A tyrosine on a helical face of Psychroflexus glyoxalase sat at the centre of this site, with other aromatic side chains nearby and several lysines around the rim. The binder was a 65-residue minibinder. All structures and binding effects here were computed, with outcomes judged by how a structure prediction model rated the interface, and none was measured.

Target sequence: MKTRDEDIISIRVEIPNAKVSSLTLSLESFQNSTLRPIAKFQNDILLSIFENYIIRYKNAFHKLGHEEKLKYIENTVKKDSKFKNLIRGIFMGHFTIEEYKFYIENASEINKRIINLTKERLQTEIHYFEKQSAQNSSELKTP

Starting binder: QPPFTDEELAAYIAEVREMLARVSEEDDSEAAKRLRHLGIFLEVYEQSGNPAAIQDPIRNYYAAQ

The predicted pose of the binder on its target:
Amino acid sequence: MKTRDEDIISIRVEIPNAKVSSLTLSLESFQNSTLRPIAKFQNDILLSIFENYIIRYKNAFHKLGHEEKLKYIENTVKKDSKFKNLIRGIFMGHFTIEEYKFYIENASEINKRIINLTKERLQTEIHYFEKQSAQNSSELKTP
Amino acid sequence: QPPFTDEELAAYIAEVREMLARVSEEDDSEAAKRLRHLGIFLEVYEQSGNPAAIQDPIRNYYAAQ
């Protein structure tokens, strides 16, 4: 039976294994070897979380212009404490024990990287949320 | 519903800014969460200059009162 850490590693997107012990090299290596694979693996749930966030706040997001949508995403991810905590939990739940130990020692910097990766991913996938607008309009006609 | 006039928006925005200045960061009530979320839209409006960004968020906030 595989350990939890072995199972976690086996489900990530394949990226060259470049784990580094040095702090100066480790932050960039940690982002590339740990954070980016987790963000890619978790793509669909990150989109679904933001999709639900839009609905929770009455779909006002959909009435914004494109540049305003990008600003809204950035402001939400950087400033909504509950949203930030949820996102960080999604990443931390996919750390190996050794990755979590490294995270504790570097939490401020790694948290900033998690938030920026999430912001960039949601902004890049903005067309996903535009499909939500069309689908929500159709569903409102049904009930 | 007709959009708020510029003067009506200015009055609501002033009130929202005053409420945001008074709300504690540790207040986890639904009212505080709704107010802070309105603050996120207010920032979008301030960054874009587009009154349309804040029309529905203000209307939704005060309709729930």

That tyrosine, target Y72, lay against H37, I40, F41 and V44 on the binder's second helix, while the third helix reached target K58 and K63. Each round edited the template, meaning the best design so far.

Round 1 combined I40L+A53K. Binder I40 rested on target Y72, and A53, on the third helix, grazed target L64 and E68. Predicted binding was reduced, and the model could not place the binder reliably. Either the reshaped side chain beside Y72 or the long, charged lysine could have been responsible.

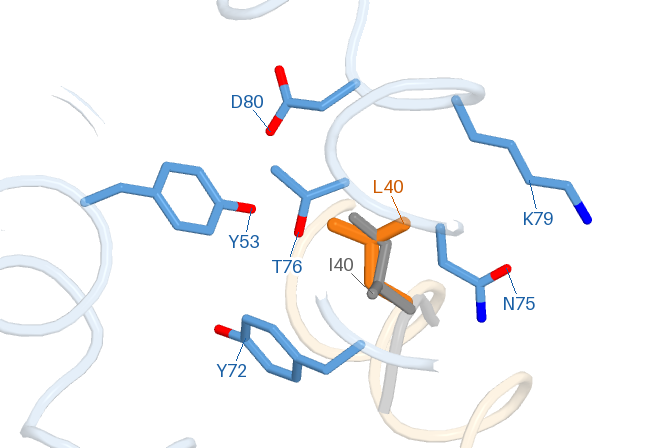
I40L near target Y72, N75 and T76, with the old side chain gray, the new one orange and target residues blue. Dashes in these pictures mark polar contacts in a single prediction; the text follows the consensus of the predictions, so the two can differ.

Round 2 tried H37N+A53V. Binder H37 lay against target Y53, Y57 and Y72, hydrogen bonding to Y72, while A53 hardly reached target L64 and E68. Predicted affinity increased greatly, and this became the template. N37 hydrogen bonded to both Y53 and Y72 and still touched Y57, while V53 packed against L64 and E68. Binder F41 also gained target F61, though S48 lost its hydrogen bond and packing with E68. A compact amide probably suited the tyrosine hydroxyls, and valine may have filled a gap, but their contributions could not be separated.

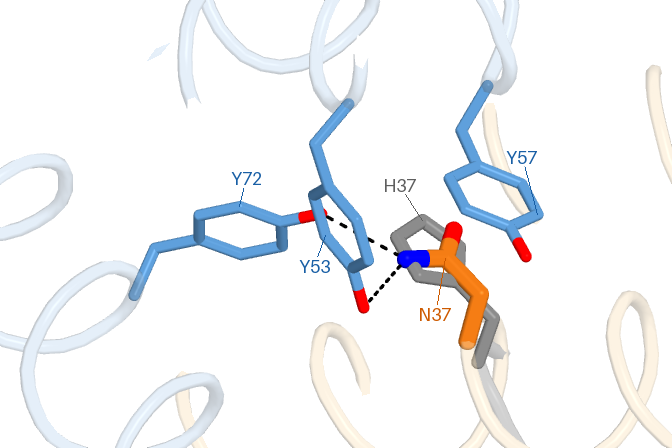
H37N among target Y53, Y57 and Y72.

In round 3, K33G removed a second-helix side chain that only brushed target Y57. The edit was predicted to be very harmful, leaving no dependable pose. So slight a contact hardly explained this; glycine may have loosened the helix.

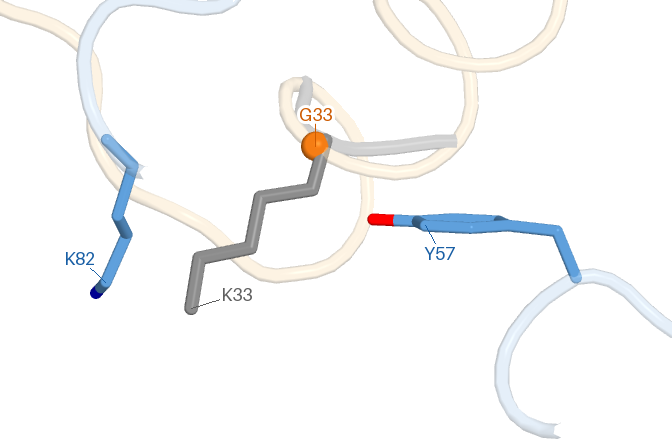
K33G overlaid on the template's pose, near target Y57 and K82.

Round 4 was K33A+F41Y, changing that lysine along with the phenylalanine nestled among target A60, F61, L64 and Y72. Predicted binding was sharply reduced, and the binder's position became uncertain. A hydroxyl might have fitted poorly in that nonpolar pocket, although the alanine could also have contributed.

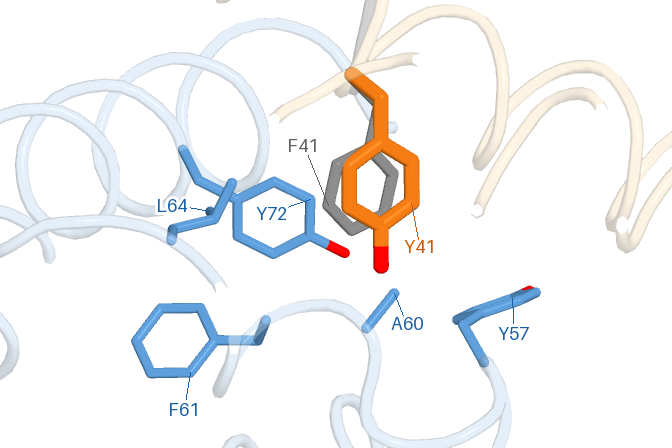
F41Y overlaid on the template's pose, among target A60, F61, L64 and Y72.

Round 5 changed the same pocket residue alone, with F41Q. This was expected to hurt badly, and no convincing complex emerged. A flexible, polar glutamine presumably could not replace the ring's broad hydrophobic surface.

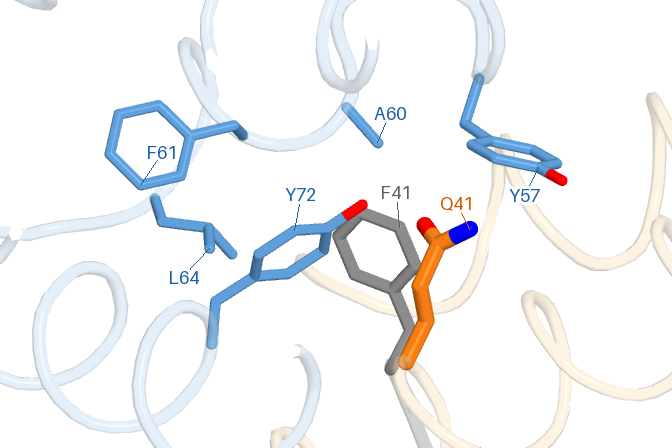
F41Q beside target A60, F61, L64 and Y72.

Round 6 made Q47Y on the second helix, where glutamine leaned on target K71 and hydrogen bonded to target N75. Predicted affinity decreased steeply. Tyrosine kept the K71 contact but lost the hydrogen bond, and binder D56 and P57 stopped packing against target K63 and A60. The larger ring may have shifted the binder while failing to replace the amide's bond.

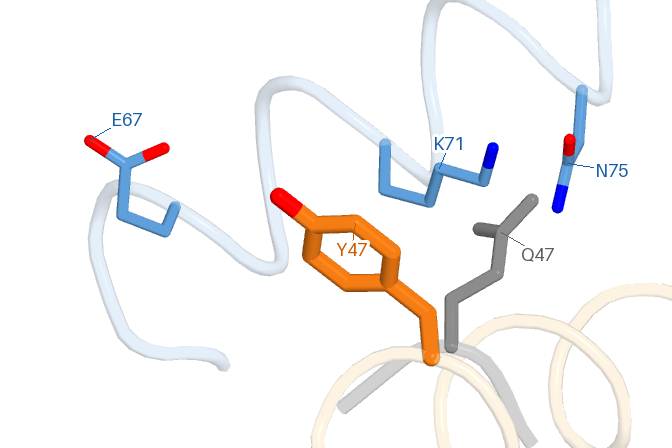
Q47Y near target E67, K71 and N75.

With V53I, round 7 enlarged the binder valine seated against target L64 and E68. Predicted binding was greatly reduced, with no trustworthy placement. The spot seemingly had little room for an extra carbon.

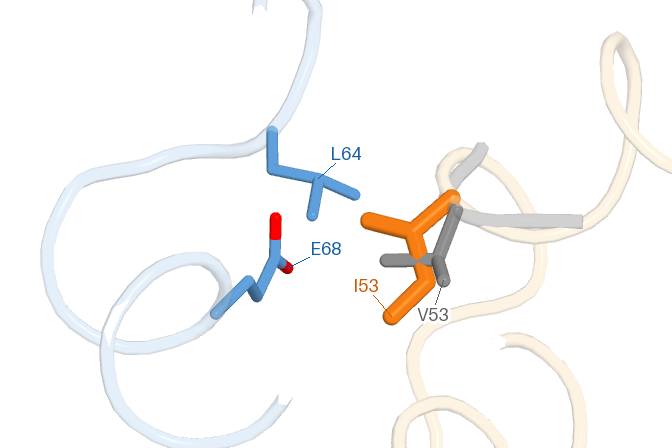
V53I overlaid on the template's pose, beside target L64 and E68.

Round 8 introduced S48A at a second-helix serine that now barely met target E68. It was predicted to be strongly harmful, and the model settled on no clear pose. The template's contacts did not explain a loss that large.

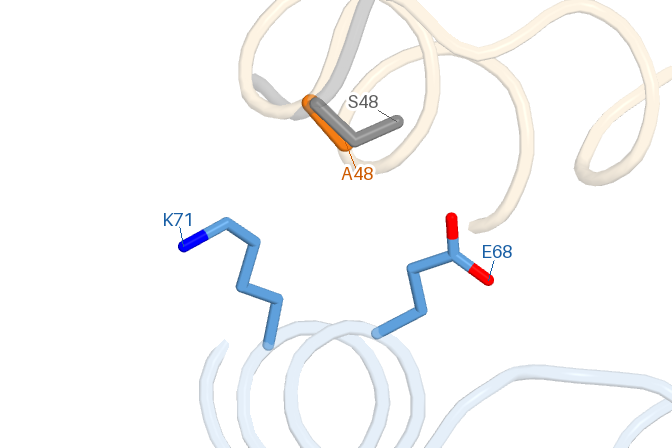
S48A overlaid on the template's pose, near target E68 and K71.

Round 9 paired F41Y+V44H. Binder F41 occupied the nonpolar pocket, and V44, a helical turn away, touched target E68, K71 and Y72. The pair was expected to hurt severely, and its docking was unresolved. Both edits added bulk and polarity at packed positions, a plausible cause. F41Y was never tried alone, so its share remained unknown.

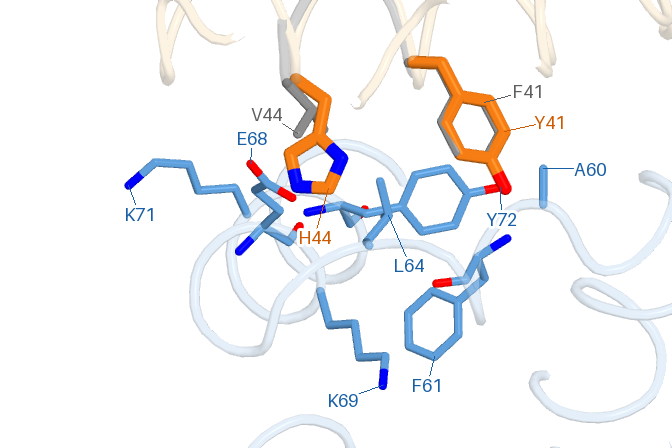
F41Y+V44H overlaid on the template's pose, with target F61, L64, E68, K71 and Y72.

Round 10 applied V44I to the same valine between target E68, K71 and Y72. A large decrease in predicted affinity followed. Isoleucine retained those neighbours, but binder Q47 lost both its K71 contact and its hydrogen bond to target N75. The added bulk may have pushed that end of the helix away.

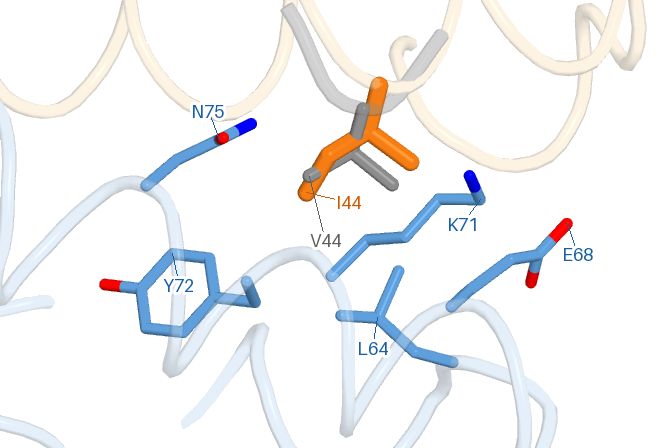
V44I among target E68, K71, Y72 and N75.

In round 11, N37H+I40Y replaced the asparagine bonded to target Y53 and Y72 and the isoleucine lying across target Y72, N75 and T76. Predicted binding was much reduced, with no reliable arrangement of the two proteins. Restoring histidine probably sacrificed the bond to Y53, and the new tyrosine may have crowded the interface.

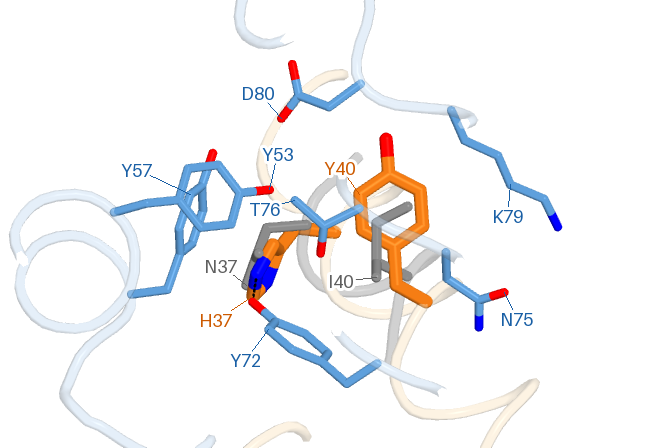
N37H+I40Y near target Y53, Y57, Y72, N75 and T76.

Round 12 reversed a charge with K33D, at the binder lysine that skimmed target Y57. Predicted binding was improved, and the edit joined H37N+A53V in the template. D33 packed against target K82 and formed a salt bridge with it. Binder D28 gained a backbone hydrogen bond to K82, and S48 again packed against target E68. Since glycine had also removed the positive charge, the benefit likely came from giving K82 an acidic partner.

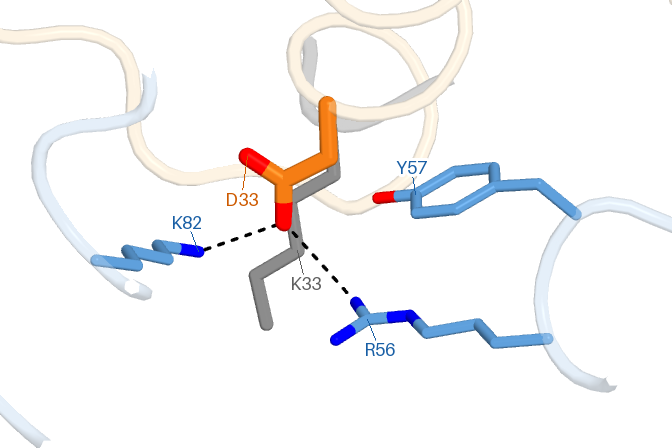
K33D with target R56, Y57 and K82.

Round 13 brought N37R+V53K, replacing the amide among the target tyrosines and the valine on target L64 and E68. The combination was predicted to be very harmful. R37 did hydrogen bond to target Y72 and T76 and form a salt bridge with D80, while K53 paired with E68. However, binder F41 lost target F61, binder D56 lost target K63, and binder D33 sat near the like-charged D80. The new salt bridges apparently could not make up for the disturbed fit.

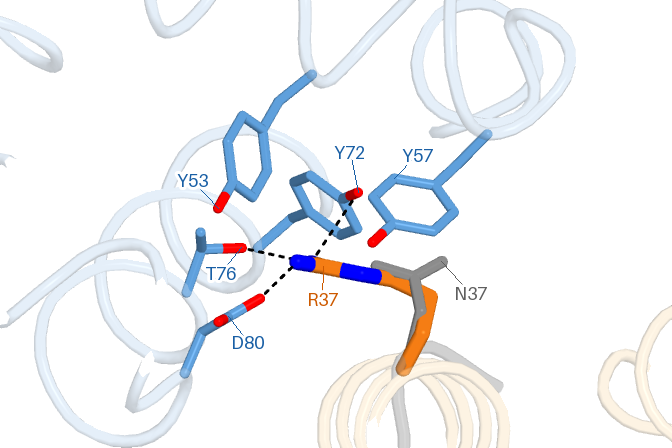
N37R among target Y53, Y57, Y72, T76 and D80.

Round 14 tested Q47R+N60K. Binder Q47 engaged target K71 and N75, and N60, on the third helix, rested against target K58. Predicted affinity decreased markedly. K60 added a hydrogen bond to the K58 backbone but lay near target K63, while R47 lost the N75 bond and sat close to K71. Repulsion from the lysine rim was a likely factor.

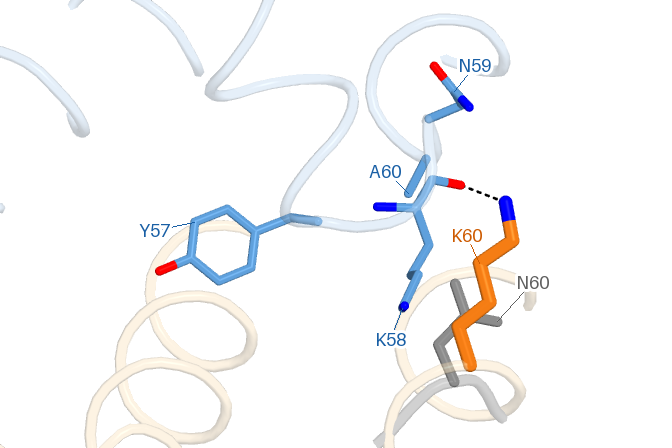
N60K beside target Y57, K58, N59 and A60.

Round 15 used F41V to shrink the side chain contacting target A60, F61, L64 and Y72. Predicted binding was heavily reduced. Valine reached only Y72, and binder D56, P57 and N60 all lost packing, despite gains elsewhere at target K79 and K82. Hydrophobicity alone seemed insufficient without the ring's reach.

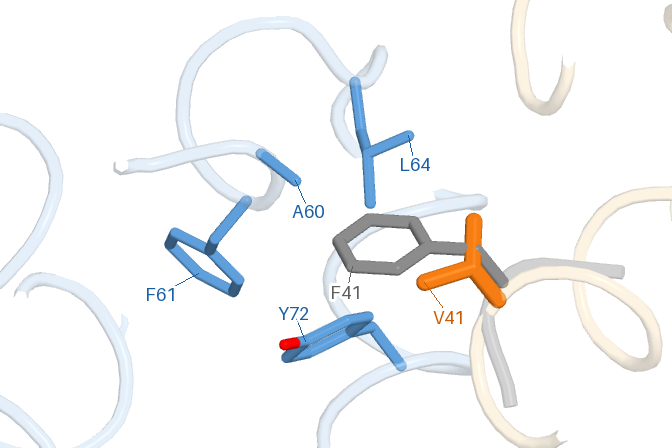
F41V with target A60, F61, L64 and Y72.

Round 16 placed D28I in a binder loop, where aspartate made a backbone hydrogen bond to target K82. Predicted binding was essentially unchanged, and the template kept D28. Isoleucine preserved that bond and added packing against K82, suggesting that the side chain mattered little here.

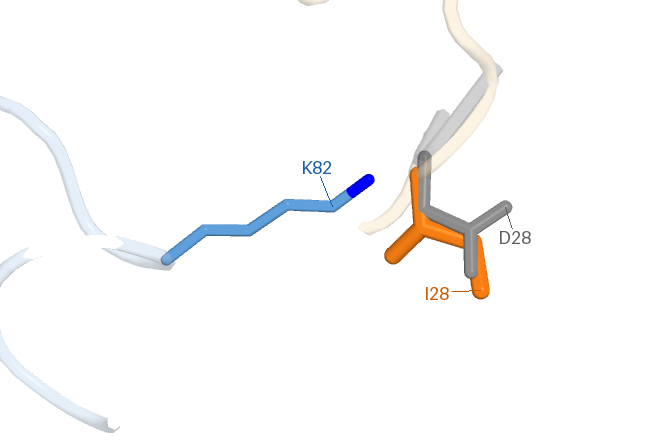
D28I next to target K82.

Round 17 combined F41G+E43L, removing the pocket's phenyl ring and a second-helix glutamate salt-bridged to target K79. This was expected to hurt greatly. G41 made no consistent contact, and L43 touched target N75 and K79 without the charge pairing. The emptied pocket probably mattered, given the other F41 variants, but the effect of E43L was not isolated.

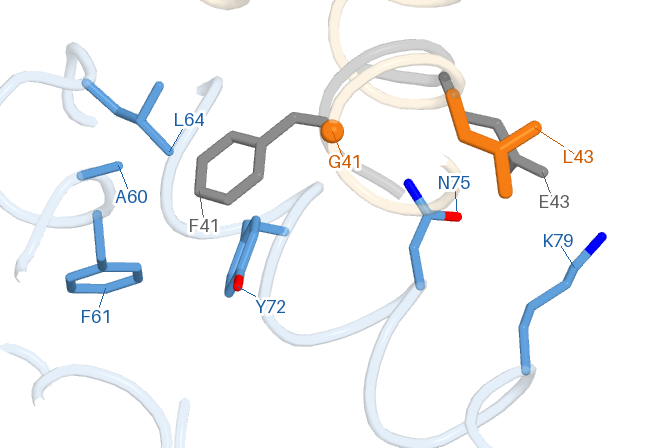
F41G+E43L with target A60, F61, L64, Y72, N75 and K79.

The best design was the round 12 template, H37N+A53V+K33D, with a confidently modelled interface and predicted binding far better than the start.

Final binder: QPPFTDEELAAYIAEVREMLARVSEEDDSEAADRLRNLGIFLEVYEQSGNPAVIQDPIRNYYAAQ

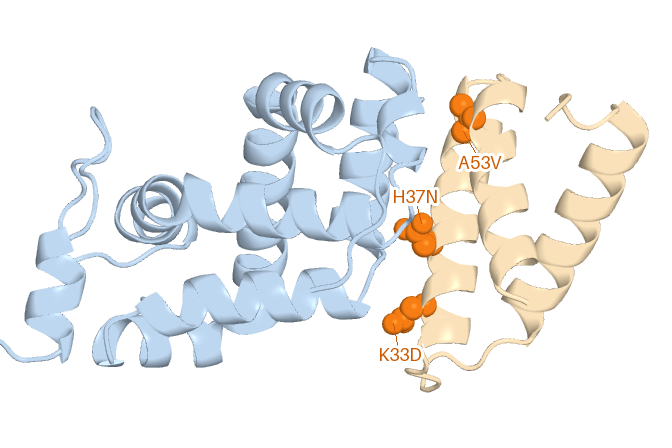
The whole final complex, with the target pale blue, the binder pale orange and side chains differing from the start as orange spheres.

Overall, the predictions favored a closely fitted core: phenylalanine at binder position 41 for the pocket of target A60, F61, L64 and Y72, isoleucine at 40, and valines at 44 and 53. Around it, they favored amides at 37 for target Y53 and Y72 and at 47 for target N75, with serine retained at 48. Acidic binder residues at 33, 43 and 56 matched target K82, K79 and K63, although only the first was tested alone. Loop position 28 tolerated isoleucine. The predictions argued against smaller or more polar residues at 41, extra bulk at 44, 47 or 53, glycine at 33, and positive charges facing the target's lysines.